Researcher: What surface does this antibody Fv cover on the ribonuclease P protein component from Alteromonadales?

The target sequence is: MFDNATPAVSPSFTVLARKNTLSTPRLGITLAKKRIRKAHDRNRLKRLVRESFRHKQHNLPNVDIIVIGKSGADNLSNQEVFATLDKLWKKLNKRCGNS

The starting design is: VH: DVKLQESGGGLVQPGGSLKLSCAASGFTFSSYSMSWVRQTPEKRLEWVAYINDGGSQTYYPDTVKGRFTISRDNAKNTLYLQMNSLKEDTAMYYCARHSDDDDEDLTMVVWGAGTTVTVSS VL: DIQMTQSPSSLSASLGGKVTITCKASQDVSKLVAWYQHKPGKGPRLLIHYASRLAPGIPSRFSGSGSGRDYSFSISNLEPEDIATYYCLQVFSTPTFGGGTKLEIK

In silico complex, binder last:
Amino acid sequence: MFDNATPAVSPSFTVLARKNTLSTPRLGITLAKKRIRKAHDRNRLKRLVRESFRHKQHNLPNVDIIVIGKSGADNLSNQEVFATLDKLWKKLNKRCGNS
Amino acid sequence: DVKLQESGGGLVQPGGSLKLSCAASGFTFSSYSMSWVRQTPEKRLEWVAYINDGGSQTYYPDTVKGRFTISRDNAKNTLYLQMNSLKEDTAMYYCARHSDDDDEDLTMVVWGAGTTVTVSS
Amino acid sequence: DIQMTQSPSSLSASLGGKVTITCKASQDVSKLVAWYQHKPGKGPRLLIHYASRLAPGIPSRFSGSGSGRDYSFSISNLEPEDIATYYCLQVFSTPTFGGGTKLEIK
Repeated sequence: MFDNATPAVSPSFTVLARKNTLSTPRLGITLAKKRIRKAHDRNRLKRLVRESFRHKQHNLPNVDIIVIGKSGADNLSNQEVFATLDKLWKKLNKRCGNS
Repeated sequence: DVKLQESGGGLVQPGGSLKLSCAASGFTFSSYSMSWVRQTPEKRLEWVAYINDGGSQTYYPDTVKGRFTISRDNAKNTLYLQMNSLKEDTAMYYCARHSDDDDEDLTMVVWGAGTTVTVSS
Repeated sequence: DIQMTQSPSSLSASLGGKVTITCKASQDVSKLVAWYQHKPGKGPRLLIHYASRLAPGIPSRFSGSGSGRDYSFSISNLEPEDIATYYCLQVFSTPTFGGGTKLEIK
């Protein structure tokens, strides 16, 4: 868990960010079996989070990011996942002061 | 004038059902996520349901999951809470509008005055 | 779920004075804490969000602070209209409220 992390939260995902000393953002993903029961859902969500990050990383500050999937995230369509993550990236940019 | 007005509260027997309504005015209802929050007789506040602006995403705590259903009619600017299998659910029920501000997560900014639900045996 | 332990459950203070209320979260909530004022017959009123940010229209005599698990809320220059019950709320995960603090003014 990131101490002193900058959060961005929705009902379906929690994102934690901490500034790093690198020239690029880095992504970690946590999708617990107790919250997202089916393996294919976890694999789908992991892929979608990575794809969203890849498309938006040039607009993100130099932070280490953990994306945590919550109960109910697996019920979102692909489009809903992308829309949710886009809002969370925007919140991180604003809160980290590096947009 | 931004306003939320709850209605539909009343007395109901254990195991019964009740549907609450919340009329919204003074803002673009379809642009905001909404919640229901209740205050128990012990004066505790408890979040009980969330719905996003389009109505496609709903979330509930375990205490009401499967018994309560939040819904909305954006054409009528109305939020609903269908409550079934009522038991330890006596409370004042508030509807609340979440912020659309990028700086606020899940914070409820505008609240109604509440409607009372009493479940008596 | 995250527990918010709010202290004290009630307090009494003099007009013009200052009071402080605390909330301790059962885990780190990353400053995602809000404070509400609740008066009988009305809906709750948002005072503070993100631990320390005043909601629009809220006077600066209300303040908040904290990080990690430990959060504080203060009212300075107490006025008669501050008679109310106050609640903290964490929004890091499933929203949960503190138990409330009933404020009386002598």

Modeller: It covers an extended stretch near the target's N terminus, neighbouring strands and loops, and a helix rich in lysine and arginine. All structures and effects here come from computed predictions of the interface, not from measurement. VH and VL mark the binder's chains, and numbering is sequential along each chain.

Researcher: What happens with VH Y to A at position 50 and VH D to P at position 105?

Modeller: The variant ranks far lower than the start, which remains the parent sequence. In the parent, VH Y50 rests against target P11, while VH D105 hydrogen bonds to the backbone of target V9 and forms salt bridges with target K91 and R95. The variant has no reliable pose. Losing either the ring or the carboxylate could be responsible.

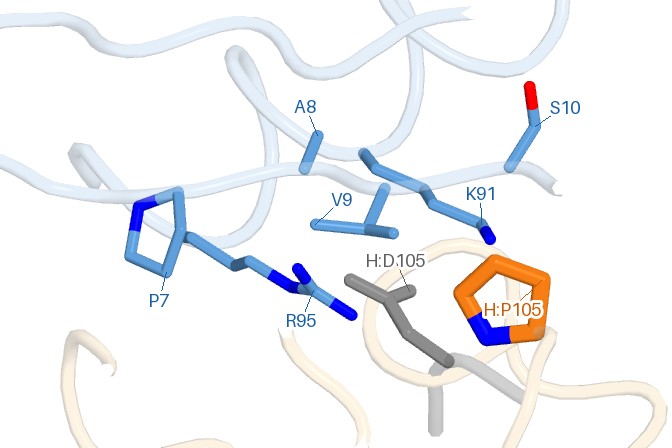
VH D to P at position 105 is laid onto the parent's pose, with the old side chain gray, the new one orange, and target residues including V9, K91 and R95 blue. The close-ups each come from a single predicted structure, whose polar contacts are dashed; the text counts only contacts that most of the models share.

Researcher: What about VH L to T at position 106 with VL S to M at position 30?

Modeller: This also ranks far lower. VH L106 lies along target V9, S10 and P11, whereas VL S30 only grazes target P7 and L16. A smaller, more polar threonine may cover the leucine's patch poorly, but the variant cannot be placed with confidence and neither mutation is isolated.

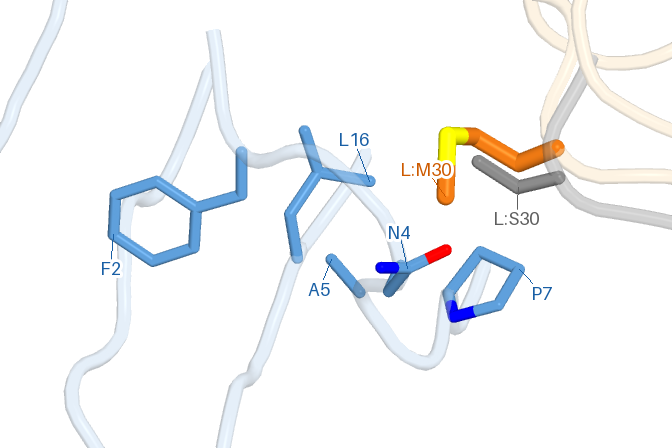
VL S to M at position 30 is shown with target F2, P7 and L16.

Researcher: And VH D to N at position 103 with VL F to V at position 92?

Modeller: The pair ranks lower. VH D103 has a salt bridge to target K94, while the neutral asparagine merely brushes target R95. VL V92 makes backbone hydrogen bonds to target T14 and K70 but lacks the phenylalanine's packing against target T14 and L16. Either loss could matter.

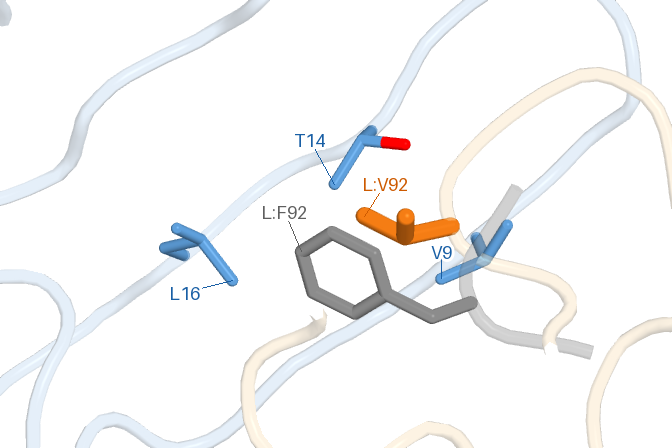
VL F to V at position 92 is shown with target V9, T14 and L16.

Researcher: How does VL S to R at position 30 fare with VL F to L at position 92?

Modeller: It ranks far lower, with no dependable pose. Leucine replaces the ring lying on target T14 and L16, and arginine puts a long, charged chain where serine skims the nonpolar target P7 and L16. Both are plausible costs.

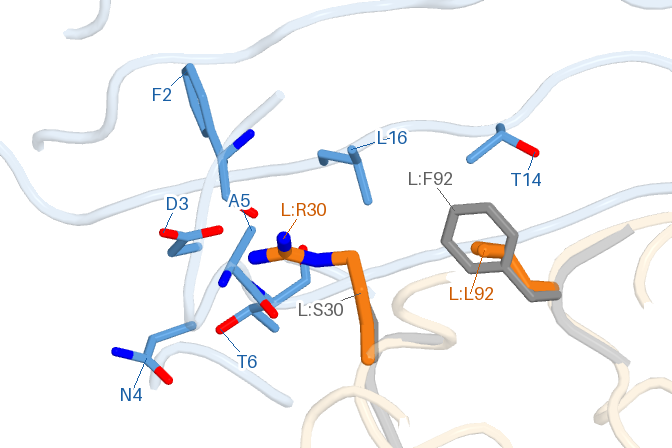
VL F to L at position 92 and S to R at position 30 are laid onto the parent's pose near target D3, T14 and L16.

Researcher: What comes of VH D to G at position 101 with VL L to V at position 32?

Modeller: This variant ranks higher and becomes the parent sequence. VH D101 has no steady contact, and glycine just reaches target K91. Valine keeps the leucine's hydrophobic contacts with target P7 and V9. Elsewhere, VL F92 gains a backbone hydrogen bond to target K70, and VL D28 no longer sits near the like charge of target D3. The loops may settle better, through either mutation.

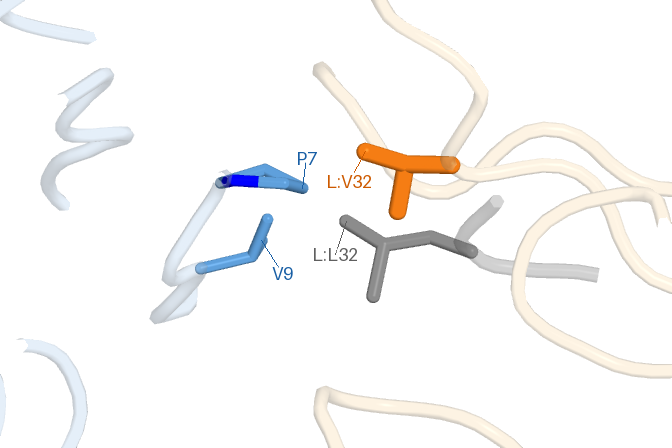
VL L to V at position 32 is shown with target P7 and V9.

Researcher: What about VH D to L at position 103 and VH D to I at position 105?

Modeller: Together they rank far lower, and the pose becomes uncertain. In the parent, VH D103 pairs with target K94, and VH D105 with target K91 and R95 as well as the V9 backbone. Hydrocarbon side chains can make none of those polar bonds, which suggests that this basic helix prefers an acidic partner.

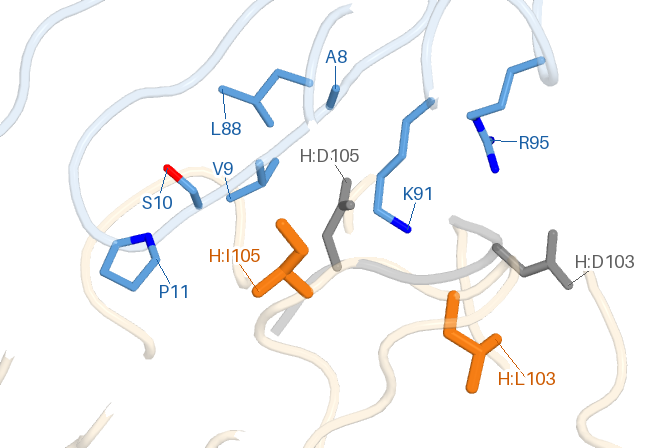
VH D to I at position 105 and D to L at position 103 appear with target V9, K91 and R95.

Researcher: What does VL F to V at position 92 do alone?

Modeller: It ranks lower. The backbone hydrogen bonds to target T14 and K70 survive, but packing against target T14, L16 and I68 disappears. This single mutation points to the value of the large ring, since valine is probably too short to cover that patch.

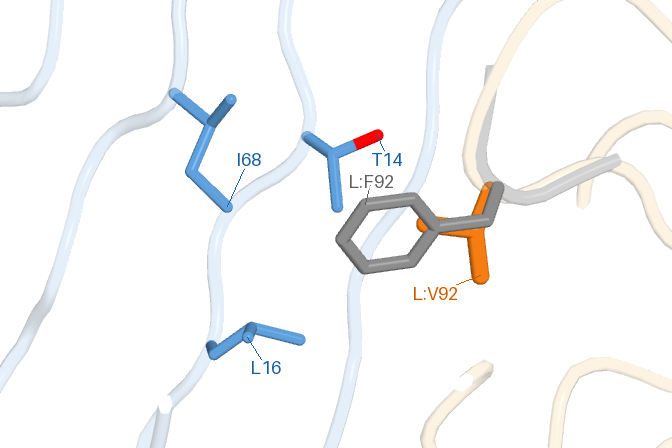
VL F to V at position 92 appears with target T14, L16 and I68.

Researcher: And VL V to T at position 91?

Modeller: Threonine ranks higher and is carried forward. It swaps a methyl for a hydroxyl while keeping the branched shape, and both residues only graze target V9 and K70. The salt bridge from VH D103 to target K94 is lost, as is the hydrogen bond from VH D105 to the target V9 backbone. The contacts do not explain the gain.

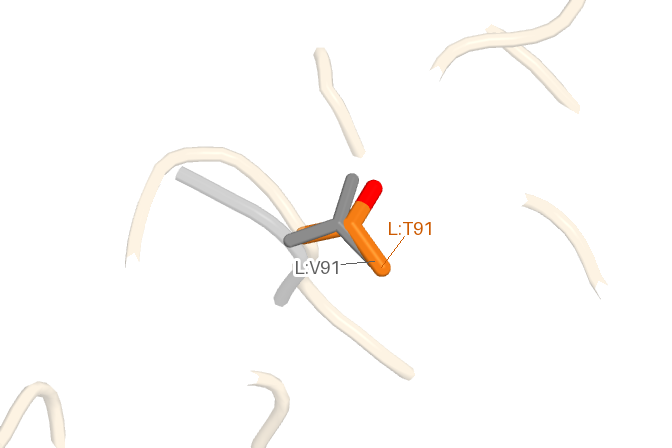
VL V to T at position 91 is shown with no target residue close enough to draw.

Researcher: How about VH S to A at position 56 with VL T to A at position 91?

Modeller: That ranks far lower. VH S56 hydrogen bonds to target E80, which alanine, lacking a hydroxyl, hardly contacts. VL A91 keeps the faint contacts with target V9 and K70, and VH D105 regains its bond to the target V9 backbone. The lost serine bond may contribute, as may weaker support for the VL loop.

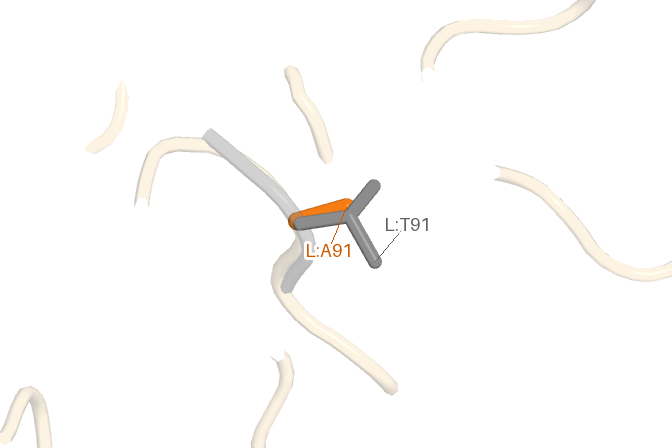
VL T to A at position 91 appears with no target residue near enough to draw.

Researcher: What follows from VH D to S at position 53 and VL S to W at position 93?

Modeller: The result ranks higher, giving a new parent sequence. Neither residue at VH 53 has a steady target contact. VL S93 skims target K70, whereas the broad tryptophan ring lies against target R35 and I68. VH D102 gains a backbone hydrogen bond to target R95, VH D105 recovers its bond to the target V9 backbone, and VH L106 loses its packing with target S10. This variant cannot divide the credit between the mutations.

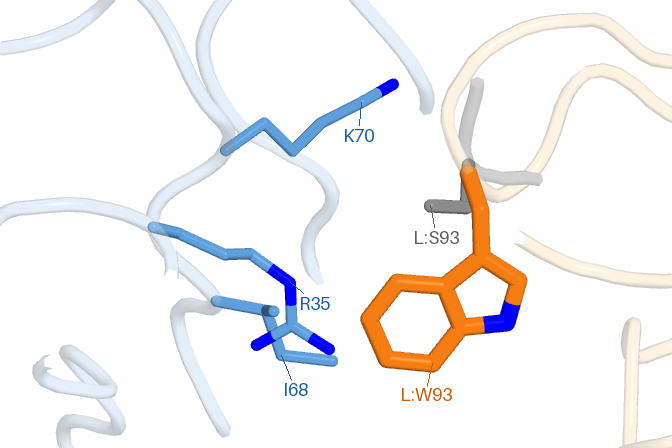
VL S to W at position 93 is shown with target R35, I68 and K70.

Researcher: And VH Y to I at position 50 with VL V to Y at position 32?

Modeller: The ranking falls far lower, and no trustworthy pose emerges. The parent sets VH Y50 against target P11 and VL V32 against target P7 and V9. Isoleucine lacks the flat aromatic face that often suits proline, and tyrosine may crowd the valine's site.

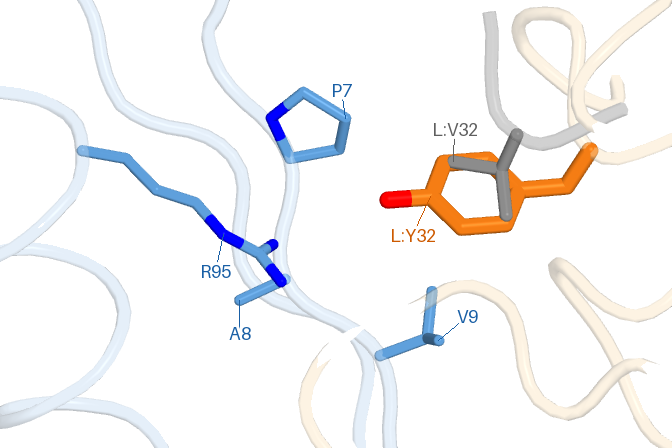
VL V to Y at position 32 is shown with target P7, A8, V9 and R95.

Researcher: What about VH S to P at position 33 with VL W to G at position 93?

Modeller: It ranks about level, so the parent stays. VH 33 has no steady contact in either form. Glycine gives up the packing against target R35 and I68 and only brushes target K70, while VH L106 regains target S10. Either the tryptophan's contacts add little or something compensates.

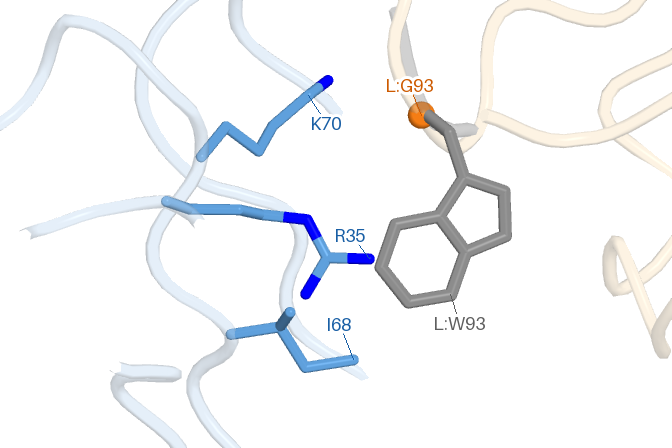
VL W to G at position 93 is shown with target R35, I68 and K70.

Researcher: How do VL V to M at position 32 and VL T to W at position 94 fare?

Modeller: They rank far lower. Methionine still meets target P7 and V9, and tryptophan reaches target P11 where threonine only grazes target K70. Some packing is gained elsewhere, but VH Y59 loses target S12 and VL F92 loses target I68. The added bulk may disturb the fit, though the contacts do not clearly explain so large a drop.

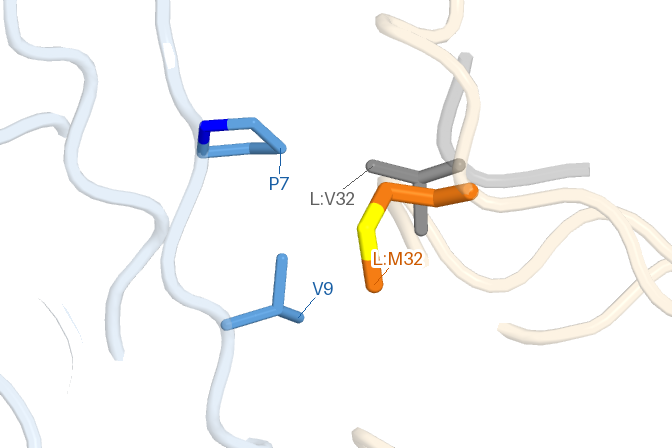
VL V to M at position 32 is shown with target P7 and V9.

Researcher: What does VH D to E at position 102 do?

Modeller: The rank is essentially unchanged, and the mutation is not kept. The longer acid retains the backbone hydrogen bond to target R95, adds one to target K91, and shifts its packing from target K94 to K91. Either acid seems acceptable beside this helix.

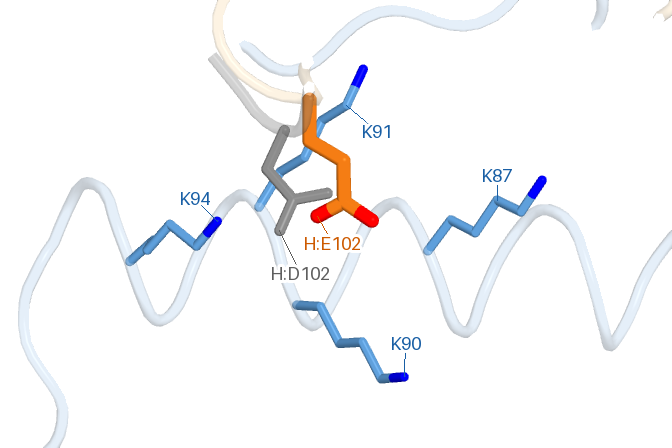
VH D to E at position 102 is shown with target K87, K90, K91 and K94.

Researcher: And VH D to E at position 102 combined with VL W to G at position 93?

Modeller: This too ranks alongside the parent, which stays. VH E102 keeps the backbone bond to target R95 but not the packing against target K94. VL G93 again trades target R35 and I68 for a glancing contact with K70. Those packing contacts appear dispensable.

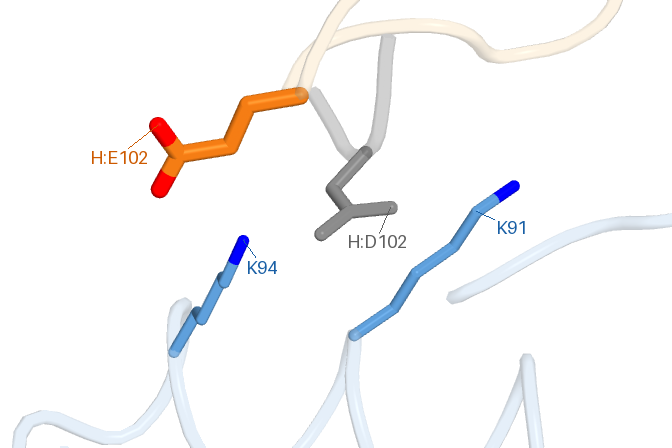
VH D to E at position 102 appears with target K91 and K94.

Researcher: What about VL W to G at position 93 by itself?

Modeller: It ranks about the same, and tryptophan is retained. Packing against target R35 and I68 goes, while VH D102 gains a salt bridge to target K94, VH L106 meets target S10, and VL T91 gains a backbone hydrogen bond to target K70. These may offset the loss. Since the ring is not required, VH S53 may have contributed to the earlier gain, though it is not tested alone.

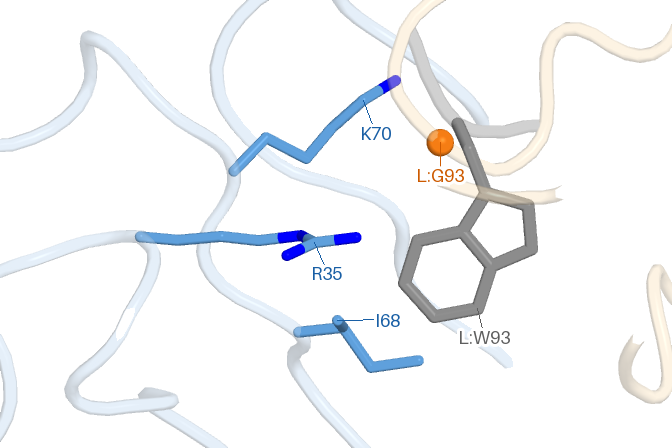
VL W to G at position 93 appears beside target R35, I68 and K70.

Researcher: What happens with VH Y to E at position 59 and VL S to V at position 30?

Modeller: The variant ranks lower. VH Y59 spans target P11, S12 and G72, whereas glutamate keeps only P11. Valine turns the serine's faint contact with target P7 and L16 into packing, and VH Q57 gains a hydrogen bond to target S12. Losing the ring's coverage may outweigh those gains, but the valine could also be a cost.

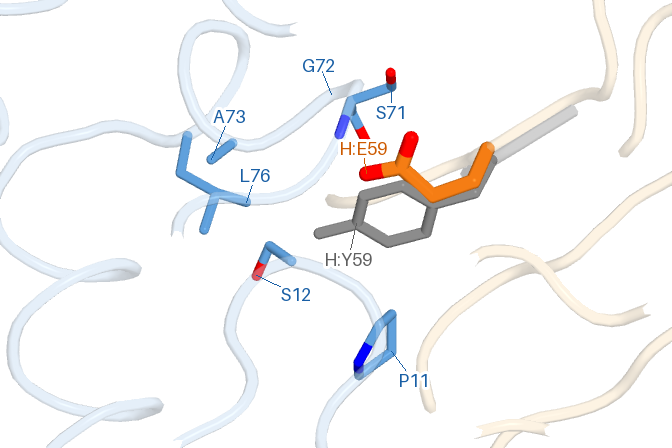
VH Y to E at position 59 is shown with target P11, S12 and G72.

Researcher: Which design ranks highest overall?

Modeller: The one carrying VH S53 and G101 with VL V32, T91 and W93. It ranks far higher than the start, and its predicted interface is confident.

Its sequence is: VH: DVKLQESGGGLVQPGGSLKLSCAASGFTFSSYSMSWVRQTPEKRLEWVAYINSGGSQTYYPDTVKGRFTISRDNAKNTLYLQMNSLKEDTAMYYCARHSDGDDEDLTMVVWGAGTTVTVSS VL: DIQMTQSPSSLSASLGGKVTITCKASQDVSKVVAWYQHKPGKGPRLLIHYASRLAPGIPSRFSGSGSGRDYSFSISNLEPEDIATYYCLQTFWTPTFGGGTKLEIK

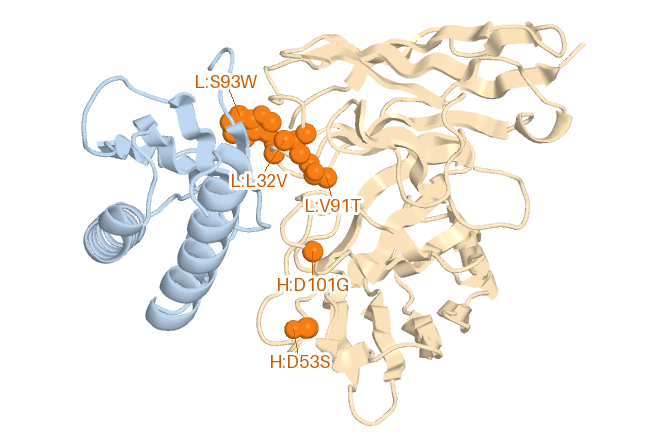
The whole final complex shows the target in pale blue and the binder in pale orange, with side chains that differ from the start as orange spheres.

Researcher: So what does this target want from a binder?

Modeller: The predictions favor hydrophobic cover for target P7, V9 and P11, supplied by aromatic VH Y50, VH Y59 and VL Y50 and aliphatic VH L106 and VL V32. They favor an acidic VH loop beside the basic helix, with VH D105 linking target R95 to the V9 backbone and either acid at VH 102. The clearest preferences, from single mutations, are phenylalanine over valine at VL 92, covering target T14, L16 and I68, and threonine over valine at VL 91. VL 93 accepts tryptophan or glycine.

The predictions discourage removing the VH rings around target P11, making VH 106 smaller and polar, replacing VH D105 with a nonpolar residue, dropping the hydroxyls at VH 56 and VL 91, and putting larger side chains at VL 30, 32 or 94. Those cautions come from paired mutations, so the share of each position remains uncertain.